The target is a HicB-family antitoxin from a Bacteroidota toxin-antitoxin system. Its site comprises one face of a helix, the neighbouring strands and the adjoining loops, and presents acidic, basic and hydrophobic side chains.

Target sequence: METLRYKGFVGSIEAELKDNTLYGKVLGLDAKTMITYEGSTLSELKKDFQNGVDDYIAHCKEHNIPLHKSYSGNFNIRIPSDLHAKIAATAQSAGLSLNAFIKDTLSKAVM

Starting design, an 87-residue helical minibinder: MKLSREEIKKIMTKLLNQYQFSLMDILRYGEEKGLSKKVVERLFKKEYKKMLRVIDIIEKESGVDFSRARKRAKRDYKLALEMLKKQ

Modelled complex:
Amino acid sequence: METLRYKGFVGSIEAELKDNTLYGKVLGLDAKTMITYEGSTLSELKKDFQNGVDDYIAHCKEHNIPLHKSYSGNFNIRIPSDLHAKIAATAQSAGLSLNAFIKDTLSKAVM
Amino acid sequence: MKLSREEIKKIMTKLLNQYQFSLMDILRYGEEKGLSKKVVERLFKKEYKKMLRVIDIIEKESGVDFSRARKRAKRDYKLALEMLKKQ
Repeated sequence: METLRYKGFVGSIEAELKDNTLYGKVLGLDAKTMITYEGSTLSELKKDFQNGVDDYIAHCKEHNIPLHKSYSGNFNIRIPSDLHAKIAATAQSAGLSLNAFIKDTLSKAVM
Repeated sequence: MKLSREEIKKIMTKLLNQYQFSLMDILRYGEEKGLSKKVVERLFKKEYKKMLRVIDIIEKESGVDFSRARKRAKRDYKLALEMLKKQ
């Protein structure tokens, strides 16, 4: 799935063929947060996406609204036991705790 | 002072973003105060109508076509209604 990425935000790419408009919304936000963007070209869409994210961050700072209000940073996942062993071994060989290795990997995936 | 066409378009983008955040803030406010969905919908419609009036004024004064801004305002209004229904 093609997505836009900026400052840890991930956004969709959608098309309105009736007027040749690209548009999208940021994904993975809580149920009360909406950030949308649009453009006539992919370049314009990317710029509007980045501006929208920057404006949202500024809005939250100005109004003392926490970013990603519903997210504590703690969550539960299920992974196959062999994957768990692989990431634990990889973290050990890198000199990192399992949590530090997962955090770094996830940070890179969403930047 | 007189603003260029590009400056007017940038201002419109900022206003549309603020309108979007106002809809988001209304969603949070409605939950905090226990407002009915009908009251929240009325607040959304009020914000939407206000944004349309702002678009009309700027279009008239600048001569810049803002039909896309109207479509975006409507799209965000419909999205806010969808988000309310999922609660």

The binder meets the site with helices 1 and 3. Below, target residues are labelled as such, and all others belong to the binder. Structures and outcomes alike are computed rather than measured, with each effect taken from a comparison of predicted interfaces. Every mutant is made from, and compared with, the best design so far.

## Mutant 1

Arg68Lys/Arg75Ala/Gln87Ile shifts predicted binding downward. In the starting design, Arg68 on helix 3 hydrogen-bonds to target Ser40, Arg75 lies against target Tyr23 and forms a salt bridge with target Glu38, and the terminal Gln87 grazes target Lys32. The mutant cannot be placed reliably, so its contacts are unknown. Alanine could replace neither interaction of Arg75, which is a plausible cause, although the three mutations are not separated. The starting design is retained.

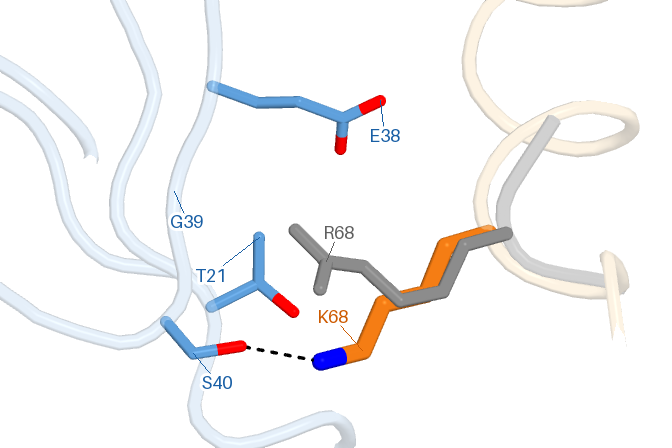
Arg68Lys near target Thr21, Glu38 and Ser40, with the old side chain in gray, the new one in orange and target residues in blue. Each close-up shows one of several predicted models, with close polar atoms joined by dashes; the discussion ignores those that don't recur across predictions.

## Mutant 2

With Gln20Ala/Glu47Gln/Arg68Lys, predicted binding comes out about equal to that of the starting design. On helix 1, Ala20 gives up the glutamine's hydrogen bonds to target Thr36 and most of its packing against target Met34 and Ile35. Lys68 loses the hydrogen bond to target Ser40, while position 47 on helix 2 makes no lasting contact in either form. The lost bonds appear dispensable, or are offset by new packing between Met24 and target Lys32. None of the mutations is kept.

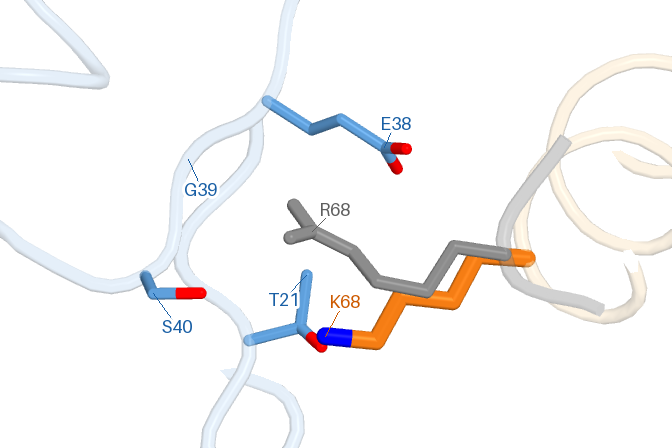
Arg68Lys beside target Thr21, Glu38, Gly39 and Ser40.

## Mutant 3

The Arg72Tyr/Leu79Lys mutant's predicted grip on the target is looser than before. On helix 3, Arg72 pairs with target Asp48, rests on target Glu38 and hydrogen-bonds to the backbone of target Thr36, while Leu79 covers target Met34. The mutant's placement is uncertain, but removing a positive charge from an acidic patch and putting one beside a methionine could both be costly. The starting design stands.

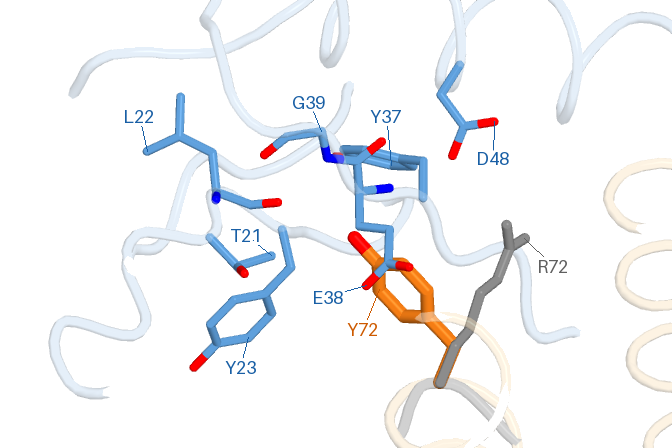
Arg72Tyr, overlaid on the earlier design's pose, near target Tyr23, Glu38 and Asp48.

## Mutant 4

With Glu31Asp/Lys71Tyr, computed binding holds steady. Originally, Glu31 on helix 1 forms a salt bridge with target Lys32, and Lys71 on helix 3 forms another with target Asp19. Aspartate keeps its charge on a shorter side chain, whereas tyrosine is neutral. The Lys71 pairing may therefore matter little, but this is tentative because no dependable binding geometry emerges. Neither mutation is carried forward.

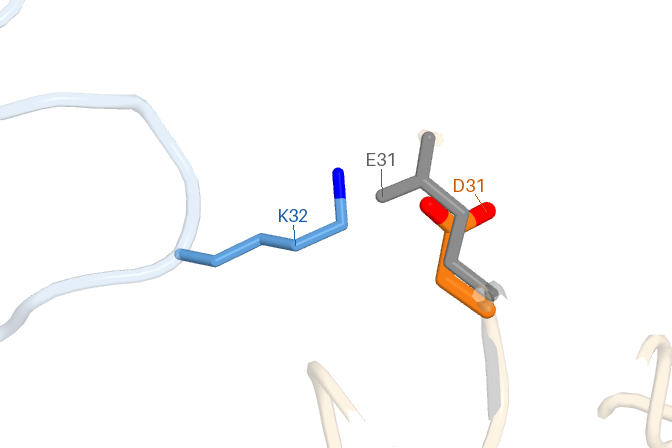
Glu31Asp next to target Lys32.

## Mutant 5

Leu16His/Asn17Arg shifts predicted binding sharply upward. Both positions are on helix 1, and position 16 has no stable target contact before or after. Asn17 only hydrogen-bonds to target Asp55. Arg17 forms salt bridges with target Asp48 and Asp55, hydrogen-bonds to the backbone of target Thr36 and Asp48, and lies over target Gly52 and Asp55. Its length and positively charged tip suit this acidic stretch, and probably account for the gain, though an indirect contribution from His16 is not excluded.

Elsewhere, Leu79 gains packing against target Lys25. Lys14 loses its salt bridge to target Asp55, Gln20 its packing against target Met34, and Arg72 its bond to the backbone of target Thr36. This mutant becomes the best design so far, and both mutations are carried forward.

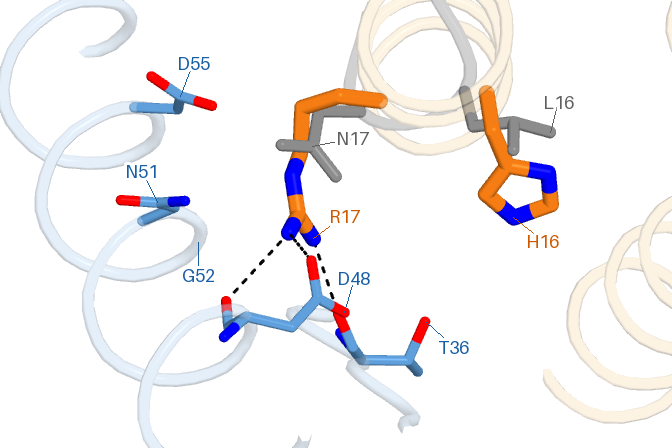
Asn17Arg and Leu16His with target Thr36, Asp48, Gly52 and Asp55.

## Mutant 6

With Glu31Trp/Arg75Gln/Leu79Pro, modelled binding comes out far weaker than for the best design so far. The mutations remove the charges that pair Glu31 with target Lys32 and Arg75 with target Glu38, along with the leucine that contacts target Lys25 and Met34. Proline, lacking a backbone amide hydrogen, may also distort helix 3. Without a reliable complex these effects cannot be distinguished, and the mutant is discarded.

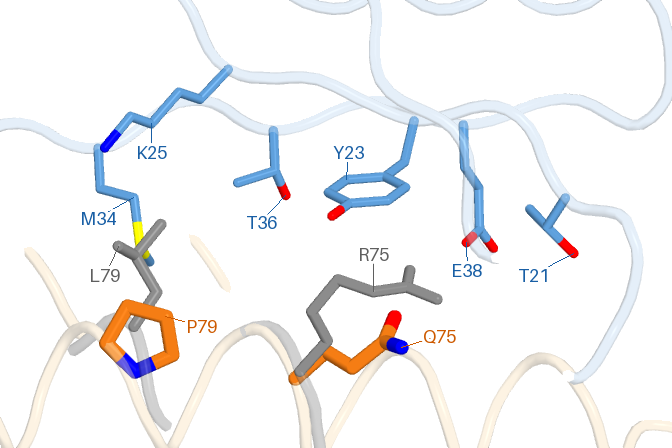
Leu79Pro and Arg75Gln with target Tyr23, Lys25, Met34 and Glu38.

## Mutant 7

The Lys10Glu/Ala80Ile mutant's predicted grip is no tighter or looser than before. Position 10 on helix 1 makes no persistent contact with either charge. On helix 3, the larger Ile80 packs against target Met34, which alanine only brushes, and Leu23 joins it there. These hydrophobic gains may be balanced by the packing lost between Gln20 and target Thr36 and between Leu79 and target Lys25. The Leu16His/Asn17Arg design is retained.

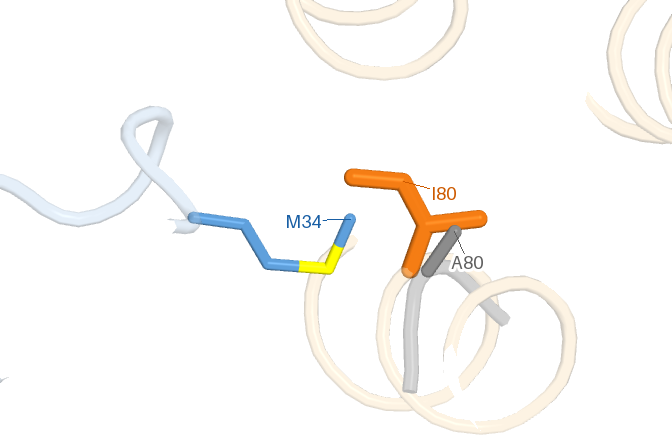
Ala80Ile beside target Met34.

## Mutant 8

With Arg17Ser/Arg28Asp/Leu79Pro, predicted binding weakens greatly. Serine lacks the reach and charge to link target Asp48 and Asp55. Arg28 on helix 1 hydrogen-bonds to target Thr33 and touches target Ile65, but sits near the like charge of target Lys32. Any relief of that repulsion by aspartate is apparently outweighed in a mutant that also puts proline into helix 3. Its contacts cannot be assigned, and it is not kept.

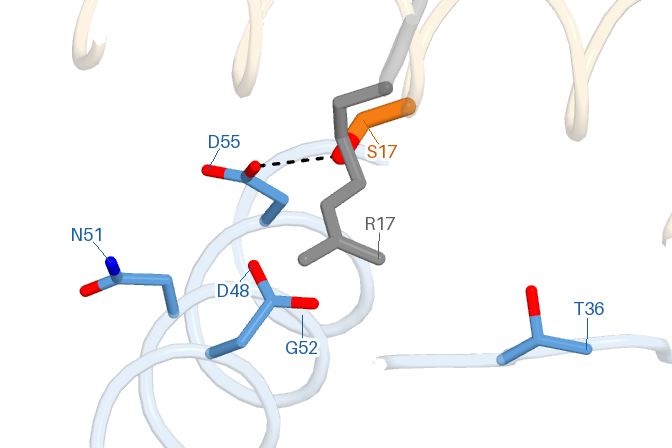
Arg17Ser with target Thr36, Asp48 and Asp55.

## Mutant 9

Ile8Val/Ala80Ile moves predicted binding in neither direction. Position 8 on helix 1 has no regular partner on the target. Ile80 and Leu23 again settle against target Met34, and Gln87 gains a hydrogen bond to target Lys32, while Gln20 and Arg28 lose packing against target Thr36 and Ile65, respectively. As in mutant 7, contacts seem to be exchanged without net benefit. Neither mutation is adopted.

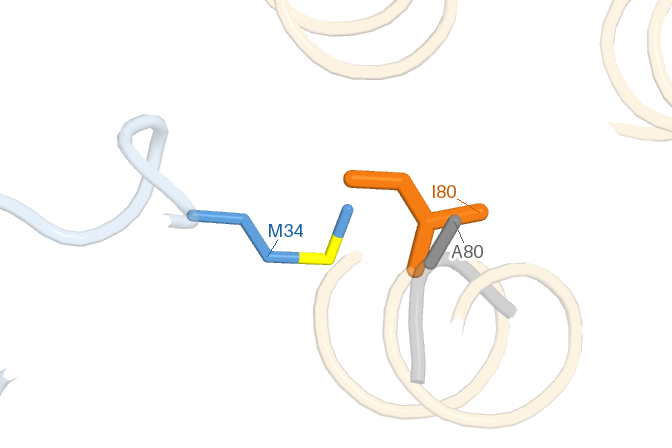
Ala80Ile and target Met34.

## Mutant 10

With Arg17Ile/Arg72Asn/Arg75Asp, computed binding comes out much weaker than for the best design so far. Together, these arginines pair with target Glu38, Asp48 and Asp55. None of the replacements is positive, and Asp75 would bring a negative charge towards target Glu38. Lost charge complementarity is the likely cause, although the mutant has no trustworthy pose to confirm it. It is set aside.

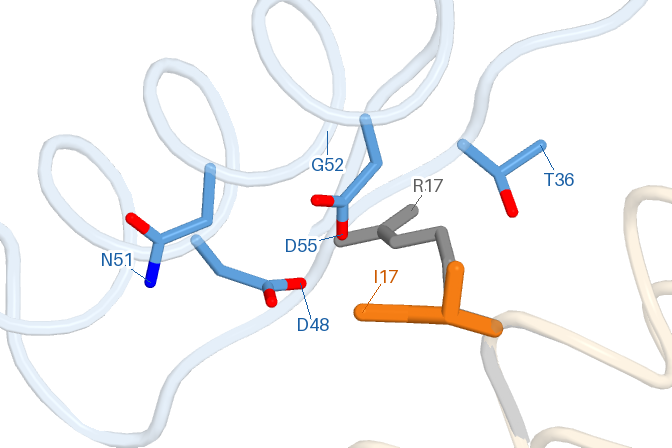
Arg17Ile, overlaid on the earlier design's pose, with target Thr36, Asp48 and Asp55.

## Mutant 11

The Gln20His/Asp76Asn/Gln87Leu mutant's modelled grip is far looser than before. His20 trades the hydrogen bonds to target Thr36 for one to the backbone of target Met34, and lies against target Met34 and Ile35. On helix 3, Asn76 preserves the aspartate's contacts with target Met34 and Thr36, and Leu87 adds packing against target Ala31 and Lys32. The contacts do not explain so large a drop, especially as mutant 2 tolerates losing the same Gln20 bonds. The mutations are dropped.

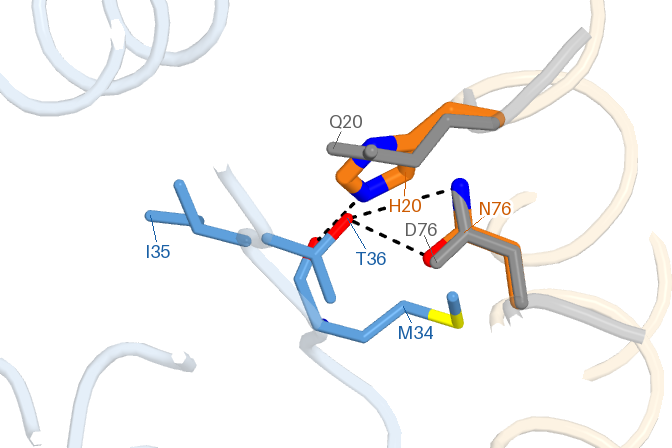
Gln20His and Asp76Asn with target Met34, Ile35 and Thr36.

## Mutant 12

With Arg17Ser/Arg72Tyr/Leu79Asn, predicted binding weakens severely. Both arginines that pair with target Asp48 are removed, and a polar asparagine replaces the leucine lying against target Lys25 and Met34. The bound arrangement is unresolved, but electrostatic and hydrophobic losses may both contribute. The best design so far is unchanged.

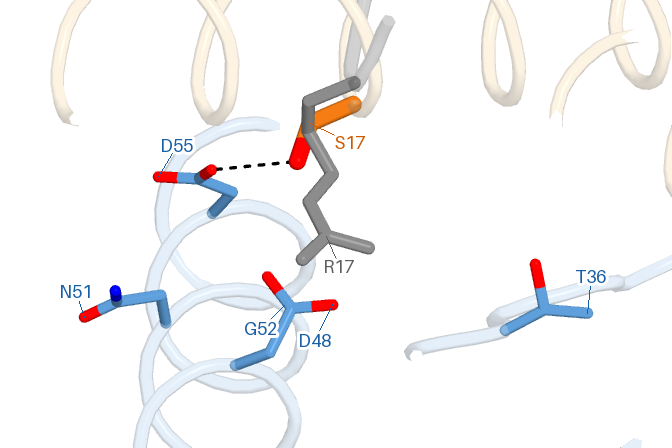
Arg17Ser near target Asp48, Asn51, Gly52 and Asp55.

## Mutant 13

Thr13Met/Arg75Ala moves predicted binding downward. Position 13 on helix 1 only skims target Asp48 as either residue. Ala75 loses both the packing against target Tyr23 and the salt bridge with target Glu38. Elsewhere, Arg72 regains its bond to the backbone of target Thr36, and Leu79 leaves target Lys25. Since mutant 1 shares Arg75Ala and also declines, that mutation is the likelier cause. Neither is kept.

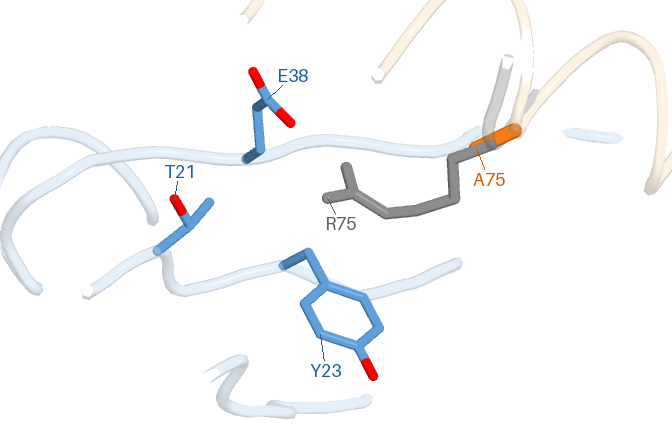
Arg75Ala with target Thr21, Tyr23 and Glu38.

## Mutant 14

With Gln20Ala/Glu31Asp/Ala80Ile, predicted binding comes out stronger than for the best design so far. Ala20 relinquishes the contacts with target Ile35 and Thr36, while Asp31 maintains the packing and salt bridge with target Lys32. Ile80 and Leu23 close against target Met34, Gln87 hydrogen-bonds to target Lys32, and Arg17 loses its bond to the backbone of target Asp48.

Each mutation appears earlier in a roughly neutral mutant, so none can take the credit alone. One possibility is that a small residue at position 20 helps the hydrophobic side chains fit around target Met34. All three are carried forward in the new best design so far.

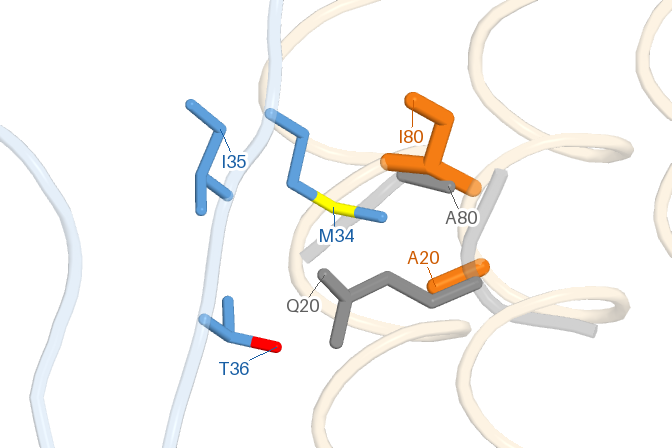
Gln20Ala and Ala80Ile with target Met34, Ile35 and Thr36.

## Mutant 15

The Leu23Tyr/Val39Lys mutant's computed grip is about as tight as before. On helix 1, Tyr23 makes only glancing contact with target Met34, where leucine packs, and position 39 on helix 2 remains disengaged. Asp31 also loses its salt bridge to target Lys32. In possible compensation, Met24 contacts target Met34 and Arg17 recovers its bond to the backbone of target Asp48. Mutant 14 is retained.

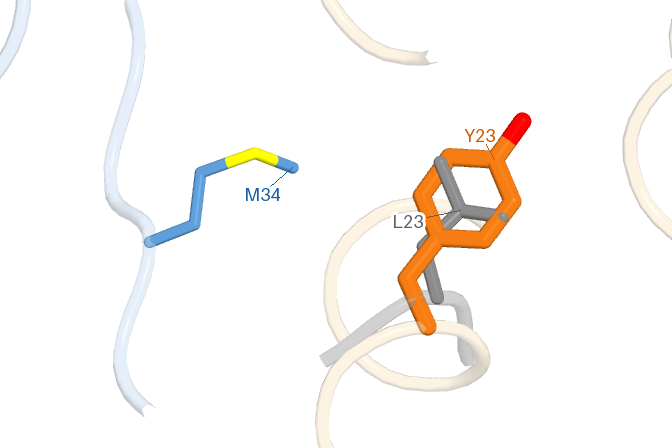
Leu23Tyr beside target Met34.

## Mutant 16

With Phe21Tyr/Arg28Phe/Arg75Ser, predicted binding weakens sharply. Phe21 on helix 1 nestles against target Asp55, Tyr56 and His59. Tyr21 instead hydrogen-bonds to the backbone of the first two and packs only against the histidine. Phe28 still touches target Lys32 but loses the hydrogen bond to target Thr33, and Ser75 no longer engages target Tyr23 or Glu38.

Met24, Asp25 and Gln87 also lose contacts with target Tyr56, His59 and Ala31, respectively. A disturbed fit along helix 1 may thus compound the loss of Arg75. The mutant is not adopted.

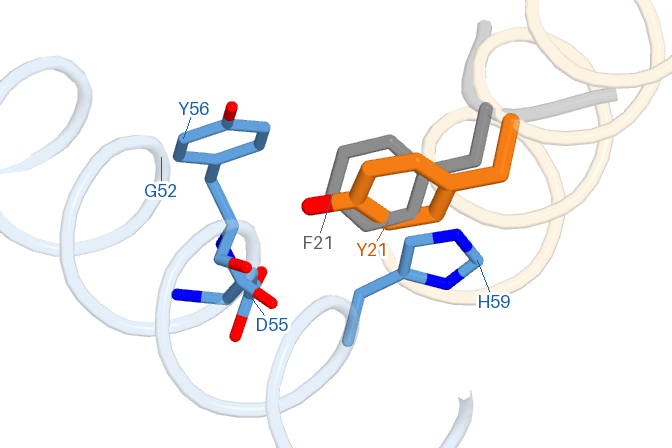
Phe21Tyr with target Gly52, Asp55, Tyr56 and His59.

## Final design and target preferences

The best design overall is mutant 14, which carries Leu16His/Asn17Arg/Gln20Ala/Glu31Asp/Ala80Ile. Its interface is modelled with confidence, and its predicted binding is far stronger than that of the starting design.

Final sequence: MKLSREEIKKIMTKLHRQYAFSLMDILRYGDEKGLSKKVVERLFKKEYKKMLRVIDIIEKESGVDFSRARKRAKRDYKLILEMLKKQ

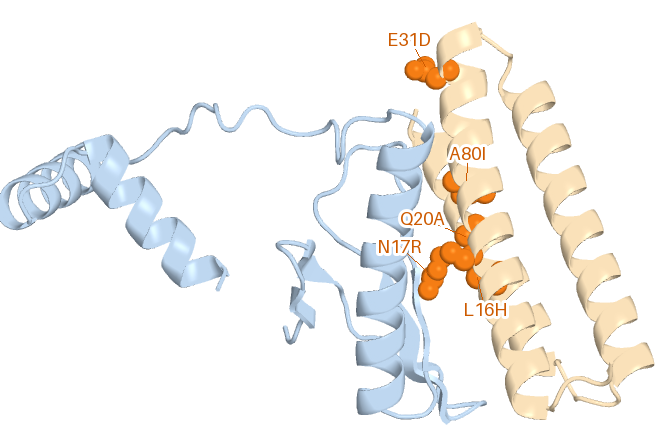
The final complex, with the target in pale blue, the binder in pale orange and the side chains that differ from the start as orange spheres.

The predictions chiefly favor long, positive side chains facing the target's acidic residues. Arg17 spans target Asp48 and Asp55, Arg72 also pairs with target Asp48, and Arg75 engages target Glu38 and Tyr23. Every mutant that replaces one of these arginines fares worse, although always alongside other mutations.

They also favor hydrophobic side chains around target Met34, supplied by Leu23, Leu79, Ile80 and Met83, and against target Tyr56, supplied by Phe21 and Met24. Ile80 accompanies a gain only together with the small Ala20 and with Asp31. Either acidic residue at position 31 can pair with target Lys32, while Asp25, Arg28 and Asp76 provide hydrogen bonds to target His59, Thr33 and Thr36, respectively. Positions 23, 68 and 71 appear more tolerant of change.

The predictions disfavor neutral or acidic replacements for the three central arginines, and proline or polar residues at position 79. The combinations Gln20His/Asp76Asn/Gln87Leu and Phe21Tyr/Arg28Phe/Arg75Ser are also best avoided, though the share of each mutation in their predicted losses is unresolved.